# Reading a nanobody interface against RecX, one substitution at a time

The target is regulatory protein RecX from Reinekea, and the sequence shown may be just one domain of it.

Target sequence, numbered sequentially: MSIWNAALGLLARREYSQHELKSKLSGKFPDSGEEIEQVLARLIDQGLQSDERYVDMWLNSQIEKGRGPVRITYDARQKGIAHLMESAMQAKNIDWFELAAACLQRKFSAVADQKEKARAYRFLSYRGFNPDMIRYAVEQLSTSDSSSFH

Starting nanobody, also numbered sequentially along the chain: DVQLVESGGGLVQPGGSLRLSCAYSGSISGSYFMDWYRQAPGKERELVAGILIFDGFDADSTNYADSVKGRFTISRDSAKNTVYLQMNSLKPEDTAVYYCNALVYKGNTFYDYWGQGTQVTVSS

Co-folded model of the target and the binder:
Amino acid sequence: MSIWNAALGLLARREYSQHELKSKLSGKFPDSGEEIEQVLARLIDQGLQSDERYVDMWLNSQIEKGRGPVRITYDARQKGIAHLMESAMQAKNIDWFELAAACLQRKFSAVADQKEKARAYRFLSYRGFNPDMIRYAVEQLSTSDSSSFH
Amino acid sequence: DVQLVESGGGLVQPGGSLRLSCAYSGSISGSYFMDWYRQAPGKERELVAGILIFDGFDADSTNYADSVKGRFTISRDSAKNTVYLQMNSLKPEDTAVYYCNALVYKGNTFYDYWGQGTQVTVSS
Repeated sequence: MSIWNAALGLLARREYSQHELKSKLSGKFPDSGEEIEQVLARLIDQGLQSDERYVDMWLNSQIEKGRGPVRITYDARQKGIAHLMESAMQAKNIDWFELAAACLQRKFSAVADQKEKARAYRFLSYRGFNPDMIRYAVEQLSTSDSSSFH
Repeated sequence: DVQLVESGGGLVQPGGSLRLSCAYSGSISGSYFMDWYRQAPGKERELVAGILIFDGFDADSTNYADSVKGRFTISRDSAKNTVYLQMNSLKPEDTAVYYCNALVYKGNTFYDYWGQGTQVTVSS
């Protein structure tokens, strides 16, 4: 199987970053570095590989999973796209505070005591929201609970 | 401004142990990762271990490269602003310069800080 056909097979299944695609091709075709670089350049030139499309797809997936900016940026290092994250996030105009609040509301019906507050903080921390976003989310849920009465 | 200073490197025989320290100074608040990376001569810098830190909580999550799982342990002492890498059962393949890294999110901006590195040499 040629390097070109192997790359097309991967890209037919999903978007890949240039970094990830290079890593997979290098593993499959050792000692072919120059040919792999030529294939990658051709794929990019023809629009068959795009880090911009990969970043857009991947970032949308992370937001749908309810992940915060700290976790997303950390994981982006493994994908070779960390250098693109700040501008990609700005371009999507993501309201991280509202995303944190929405994620919390889906998991917690109320945050009535210190144990529930600690669980909410731990939940959103793990998802990669920062403390300001978490405080906002907890405050929004507490306000909604008050108006809902019990 | 955040500064990172590694210490604890040195020469050790195969099977030995070392503990690396990364002391950080400056004001870090919010959410951040503290990682250890290493770079052997002629190789790319690679992640060794990482720990996610949030103000007001102990770390919930650590991760390790497959090559060091079960041998290395990352930990922290928040009172001393220090992250540790305990390295046990050292092998010649662990020889590298070890770097401390902090990825900090504050003011809607990501800040990436690196230490100067500490040499670890595993040799008979």

Every structure and every binding outcome below is computed by a model, not measured at the bench.

## G30L

The complex formed by the target and the binder bearing G30L is likely looser than with the template, which here is the starting nanobody. Gly30 sits in CDR1, and the substitution gives a position with no side chain a bulky, greasy one. Neither the template nor the variant has a reliable modelled arrangement on RecX, so no contact can be credited or blamed. Leucine may simply add water-exposed hydrophobic surface without finding a partner, but the contacts cannot confirm that. The template stays as it was, with glycine at 30.

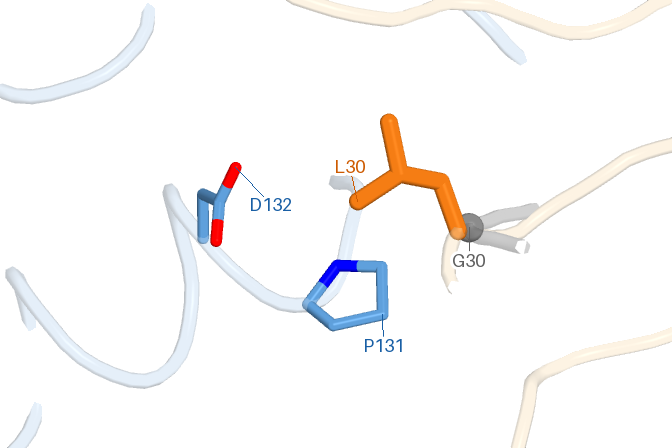
G30L in close-up, with the old side chain in gray, the new one in orange, and the target's Pro131 and Asp132 in blue. Throughout, dashed lines are the polar contacts of just the one model drawn; the text counts only contacts that most of the models share.

## T109H

Here is the call for T109H: predicted binding is up. Residue 109 is in CDR3. With threonine there, the model has no dependable placement of the binder, so there is no trustworthy "before" picture. With histidine, a placement emerges in which the binder's His109 hydrogen-bonds to the target's Glu86 and rests against it. A likely reason is that histidine is longer than threonine, can hydrogen-bond and can carry positive charge, all of which suit an acidic partner. T109H is carried forward into the template.

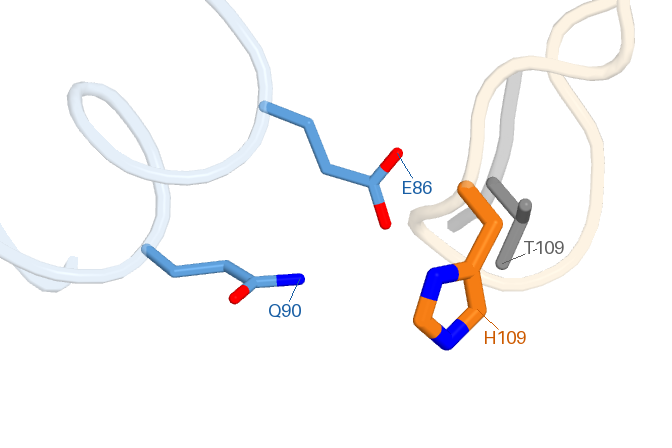
T109H in close-up, with the target's Glu86 and Gln90.

## D55A

Consequence of D55A: binding is expected to be preserved. Asp55 lies in CDR2 and has no lasting contact with RecX in the template. The alanine that replaces it only grazes the target's Pro131. Other contacts do change: the binder's Asp35 loses its hydrogen bond to Tyr74 and its packing there, and the binder's Phe57 leaves Arg122. Those losses might suggest weaker binding, yet the prediction barely moves, and the contacts don't explain why. One inference is that the charge at 55 does little for this interface. The template keeps aspartate.

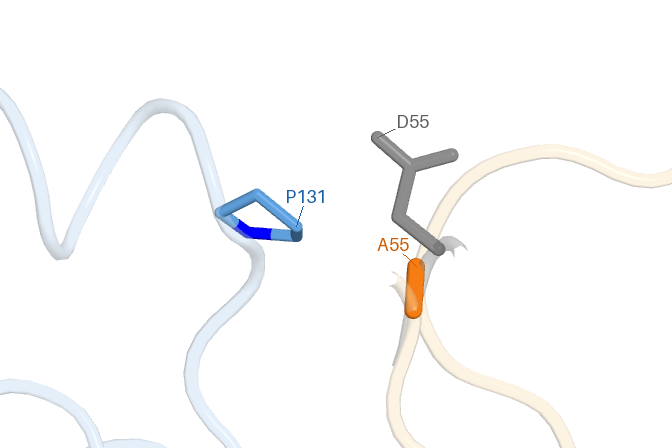
D55A in close-up, with the target's Pro131.

## Y32S

The complex formed by the target and the binder bearing Y32S is likely tighter than with the template. Tyr32, in CDR1, makes no lasting contact with RecX, and neither does the serine that replaces it. The differences appear around it. The side chain of the binder's Ser31 now hydrogen-bonds to the backbone of the target's Phe129, Phe54 reaches Tyr121, and Leu103 settles against Tyr74, while Asn63 gives up its packing on Tyr74. Plausibly, removing a large aromatic ring leaves room for the neighboring residues to settle closer. Y32S joins the template.

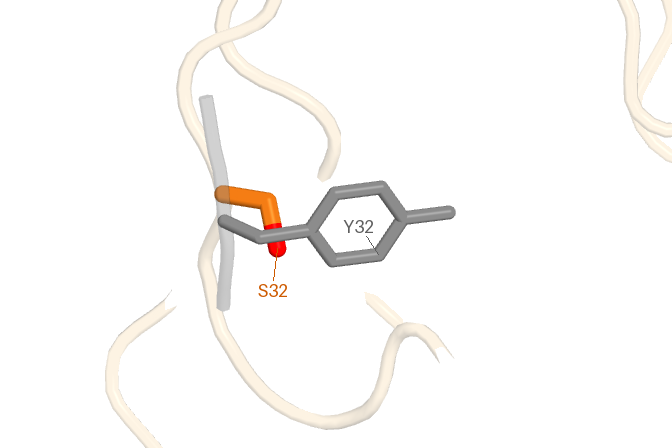
Y32S in close-up, where no target residue is close enough to be drawn.

## F54Y/F57L

Here is the call for F54Y/F57L: predicted binding is down. Both residues are in CDR2. In the template, Phe54 lies against the target's Tyr121, Ser125, Pro131 and Ile134, while Phe57 covers Ala118 and Tyr121. After the change, Tyr54 touches Ser125 and Tyr126, and Leu57 touches only Arg122. The binder's Tyr37 also loses a hydrogen bond to Arg77. The pair exchanges one purely hydrophobic ring for a more polar one and removes the other ring altogether, which may suit this partly greasy surface less well. Because the two arrive together, neither can be blamed alone. The template keeps both phenylalanines.

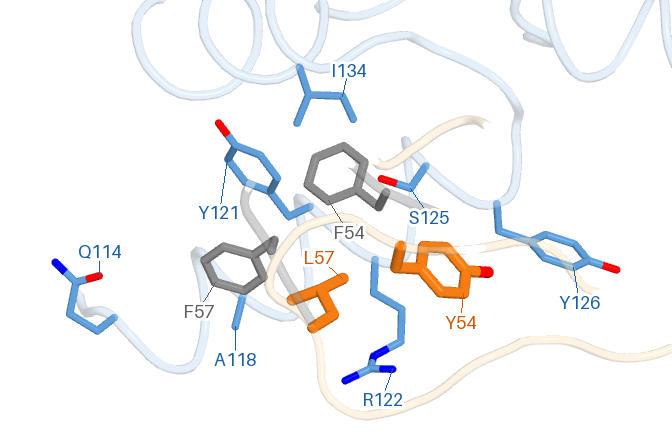
F54Y/F57L in close-up, with the target's Gln114, Ala118, Tyr121, Arg122, Ser125, Tyr126 and Ile134.

## L103V/N108G

Consequence of L103V/N108G: strengthened binding, according to the model. Both positions are in CDR3. Leu103 packs against the target's Thr73 and Tyr74, and the shorter Val103 has no lasting contact. At 108, asparagine and glycine alike make only light contact with Glu86 and Gln90. Meanwhile the binder shifts on the surface. Its Phe33 trades Val70 and Arg71 for Thr73 and Arg77, and its Asp35 gives up a hydrogen bond to Tyr74 and moves against Arg77. Trimming side chains may have allowed this resettling, which places an acidic residue beside a basic one. How the benefit divides between the two substitutions is unknown. Both enter the template.

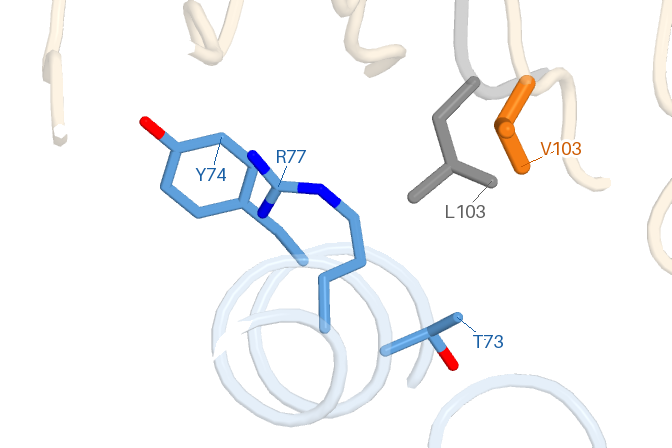
The L103V part of L103V/N108G in close-up, with the target's Thr73, Tyr74 and Arg77.

## S31I

The complex formed by the target and the binder bearing S31I is likely tighter than with the template. In CDR1, Ser31 lies against the target's Val70 and hydrogen-bonds to the backbone of Phe129. Ile31 gives up both contacts and makes no lasting one of its own. In exchange, the binder's Ser32 comes to rest on Val70, Leu47 packs on Gln78, and the backbone of Ile51 hydrogen-bonds to Tyr74. These gains elsewhere may outweigh the local loss, although the contacts don't show how isoleucine brings them about. S31I is carried forward.

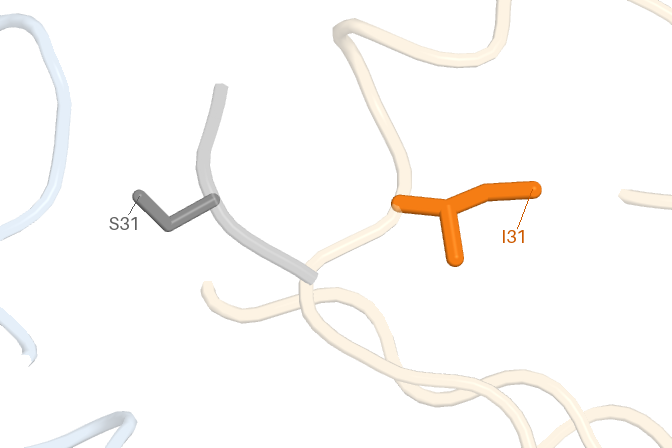
S31I in close-up, with the old binder laid onto the new pose and no target residue close enough to be drawn.

## F33Y/V103A

Here is the call for F33Y/V103A: predicted binding is far down. In the template, Phe33 of CDR1 touches the target's Thr73, Tyr74 and Arg77, while Val103 of CDR3 has no lasting contact. Tyr33 keeps only Tyr74, and Ala103 just brushes Arg77. The binder also shifts. Ile31 gains Val70 and Asn130, but Ser32 leaves Val70, and Asp35 swaps its salt bridge with Arg77 for a hydrogen bond to Tyr74. Losing that pairing of opposite charges is a reasonable suspect. The two substitutions came together, so their shares of the damage can't be separated. The template is unchanged.

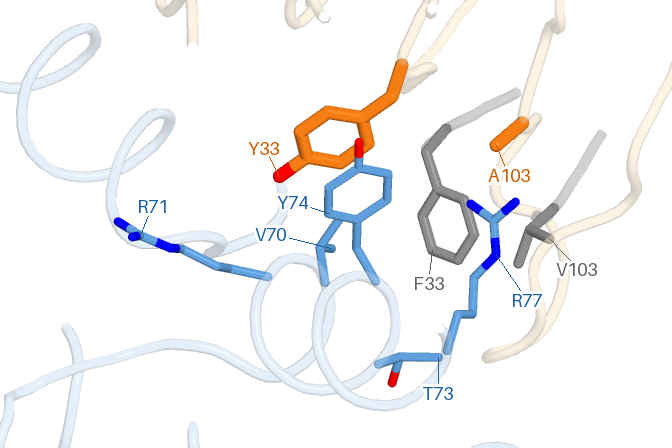
F33Y/V103A in close-up, with the target's Val70, Arg71, Thr73, Tyr74 and Arg77.

## S32Y/V103L

Consequence of S32Y/V103L: severely weakened binding, as predicted. This variant restores the starting residues at both positions, but within a template that has since changed around them. Ser32 in CDR1 rests on the target's Val70, and Val103 in CDR3 makes no lasting contact. With tyrosine and leucine in place, the model no longer settles on a trustworthy placement, so there are no new contacts to interpret. Both side chains are larger than those they replace, and crowding is a fair guess at the cause. Which one matters more is left open. The template keeps serine and valine.

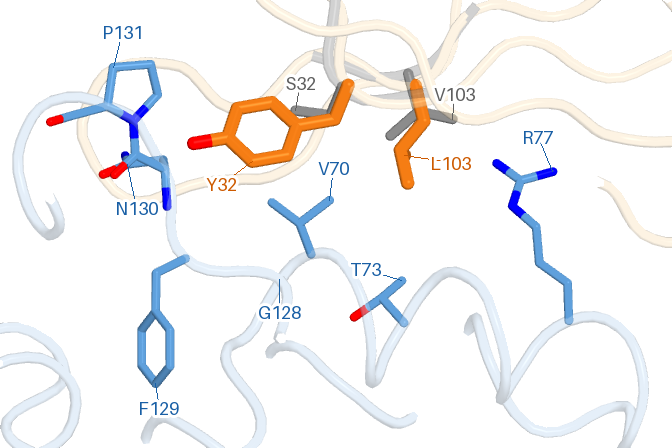
S32Y/V103L in close-up, laid onto the earlier design's pose, with the target's Val70, Thr73, Arg77, Gly128, Phe129, Asn130 and Pro131.

## G50S

The complex formed by the target and the binder bearing G50S is likely much looser than with the template. Gly50 is in CDR2, where its backbone hydrogen-bonds to the target's Tyr74. Ser50 keeps that bond and adds side-chain packing on the same tyrosine, so the local picture looks richer. Nearby, however, Leu47 loses its contact with Gln78, and the backbone of Ile51 loses its hydrogen bond to Tyr74. A likely reading is that even a small side chain takes up space this close-fitting spot needs. Glycine stays.

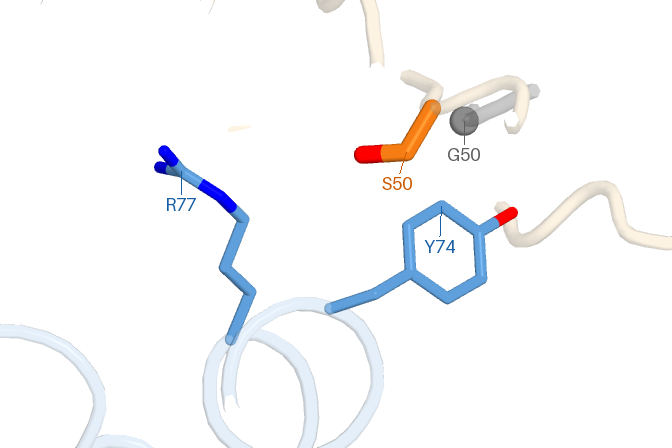
G50S in close-up, with the target's Tyr74 and Arg77.

## F57Y

Here is the call for F57Y: predicted binding is flat. In the template, Phe57 of CDR2 packs on the target's Arg122 and Ser125. Tyr57 keeps Arg122 and exchanges Ser125 for Tyr121. The aromatic ring survives and only a hydroxyl is added, which probably explains why so little changes. Leucine at this position appeared only alongside F54Y, so this result hints at the value of a ring here without proving it. The template keeps phenylalanine.

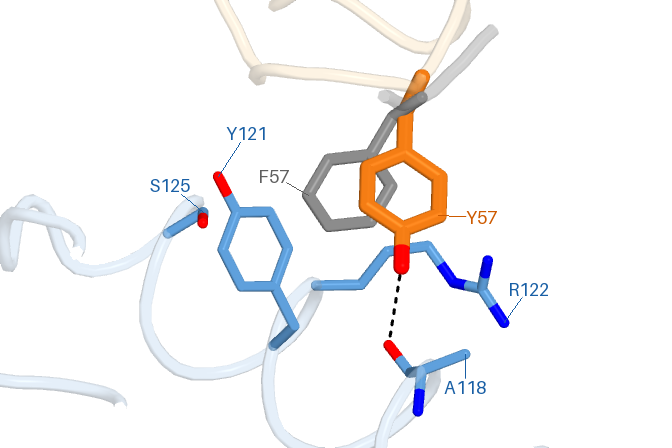
F57Y in close-up, with the target's Ala118, Tyr121, Arg122 and Ser125.

## L52P

Consequence of L52P: strongly weakened binding, by prediction. Leu52, in CDR2, lies against the target's Arg71 and Tyr74. With proline there, the model finds no dependable arrangement, so the replacement contacts can't be read. Proline is also nonpolar, but it is more compact and it stiffens the backbone, so it probably can't stand in for leucine's flexible, greasy side chain. The template keeps Leu52.

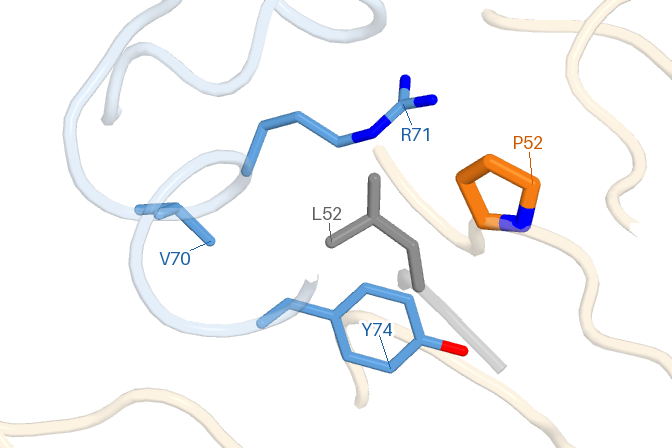
L52P in close-up, with the target's Val70, Arg71 and Tyr74.

## L52E

The complex formed by the target and the binder bearing L52E is likely much looser than with the template. The same leucine, packed on the target's Arg71 and Tyr74, gives way to an acidic side chain. A negative charge close to an arginine might sound attractive, yet the modelled placement becomes unreliable and no contact can be trusted. The charge probably doesn't make up for the hydrophobic packing that leucine provides. Leu52 remains in the template.

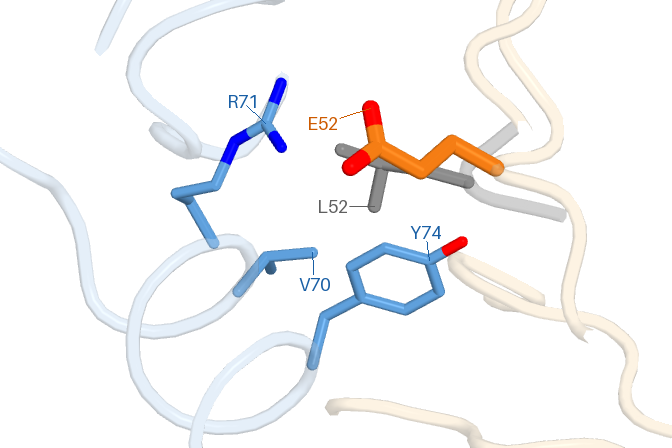
L52E in close-up, laid onto the earlier design's pose, with the target's Val70, Arg71 and Tyr74.

## D35P

Here is the call for D35P: predicted binding is sharply down. Asp35, in CDR1, packs on the target's Arg77 and forms a salt bridge with it. Pro35 has no lasting contact with RecX. The backbone hydrogen bond from the binder's Ile51 to Tyr74 disappears too, as does the packing of Phe57 on Ser125. The simplest inference is that proline, being uncharged, leaves Arg77 without its acidic partner. Aspartate stays.

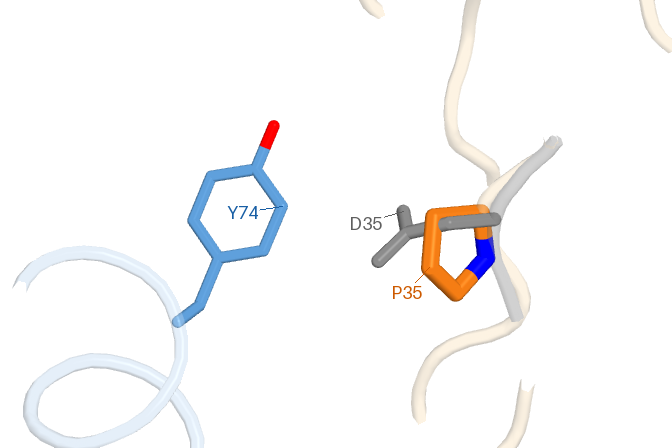
D35P in close-up, with the old binder laid onto the new pose and the target's Tyr74.

## V103Q

Consequence of V103Q: greatly weakened binding, in the model's estimate. Val103 in CDR3 has no lasting contact of its own, and Gln103 only skims the target's Thr73. The losses are elsewhere: Leu47 leaves Gln78, and two backbone hydrogen bonds vanish, from Ile51 to Tyr74 and from Phe110 to Glu86. Glutamine is longer and more polar than valine, so it may disturb the surrounding fit while adding little itself. The template keeps valine.

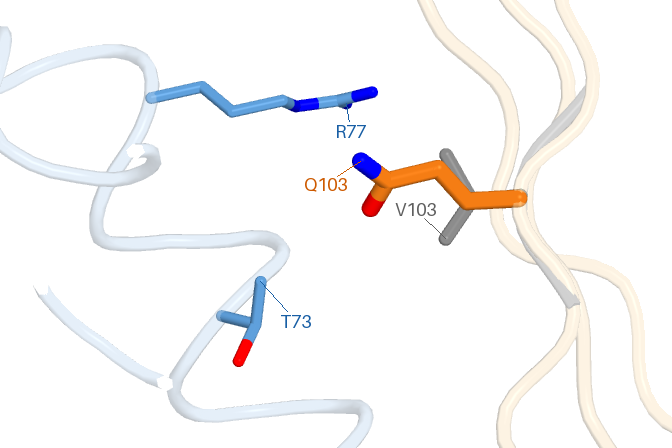
V103Q in close-up, with the target's Thr73 and Arg77.

## L52D

The complex formed by the target and the binder bearing L52D is likely much looser than with the template. Here the acidic side chain does find partners, forming salt bridges with the target's Arg67 and Arg71. But the binder now sits differently on RecX, and leucine's packing on Arg71 and Tyr74 is gone. New charge pairs apparently don't repay the loss of the original fit. Leu52 stays in the template.

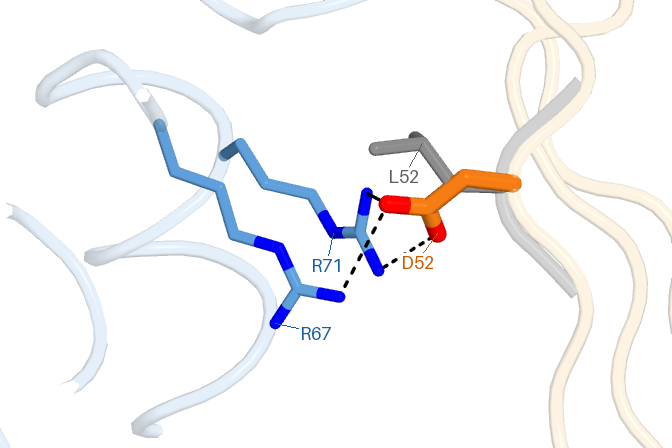
L52D in close-up, with the old binder laid onto the new pose and the target's Arg67 and Arg71.

## The design that comes out ahead

The best design overall is the one reached with S31I. It carries S31I, Y32S, L103V, N108G and T109H, and it is predicted to bind far better than the starting nanobody, with a confident modelled interface.

Final nanobody sequence: DVQLVESGGGLVQPGGSLRLSCAYSGSISGISFMDWYRQAPGKERELVAGILIFDGFDADSTNYADSVKGRFTISRDSAKNTVYLQMNSLKPEDTAVYYCNAVVYKGGHFYDYWGQGTQVTVSS

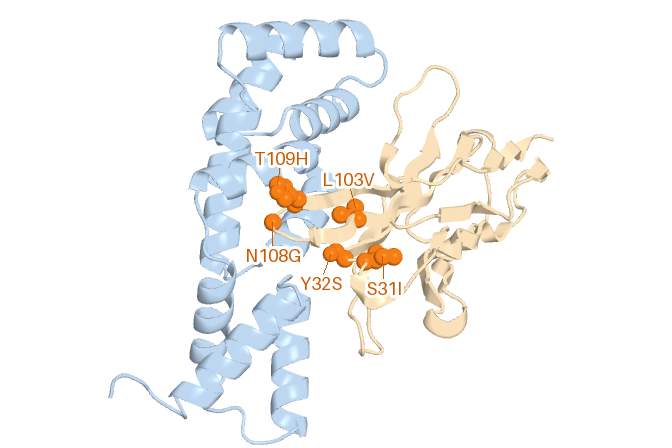
The whole final complex, with the target in pale blue, the binder in pale orange, and the side chains that differ from the start as orange spheres.

## What this target wants from a binder

The predictions favor a binder centered on the target's helical stretch from Pro69 to Gln78. Tyr74 and Arg77 are its busiest residues. Arg77 calls for an acidic partner, which Asp35 supplies, and proline there is predicted to be costly. Beside it, Phe33 covers Thr73, Tyr74 and Arg77. Tyrosine at 33 was tried only together with V103A, so the case for phenylalanine is suggestive.

Position 52 needs a greasy, flexible side chain against Arg71 and Tyr74. Proline, glutamate and aspartate all fare far worse, even though aspartate forms salt bridges. Position 50 favors glycine, whose backbone bonds to Tyr74 beside that of Ile51.

At the edge of CDR1, a small serine at 32 is favored, and isoleucine at 31 helps despite making no lasting contact. Valine appears to suit 103, where glutamine alone is predicted to do great harm. Alanine and leucine also fared badly, but each came with a second change.

A second patch, around the target's Arg122, Ser125 and Tyr126, is covered by Phe54 and Phe57. An aromatic ring seems right at 57, where tyrosine does as well as phenylalanine. At the far side, the target's Glu86 rewards a side chain that can hydrogen-bond to it, as His109 does, while Tyr105 and Phe110 cover Pro69 and its neighbors.

What to avoid is extra bulk at tight positions and charge in place of greasy packing. A new local contact is also no guarantee: G50S and L52D both gain one, and both are predicted to bind far less well.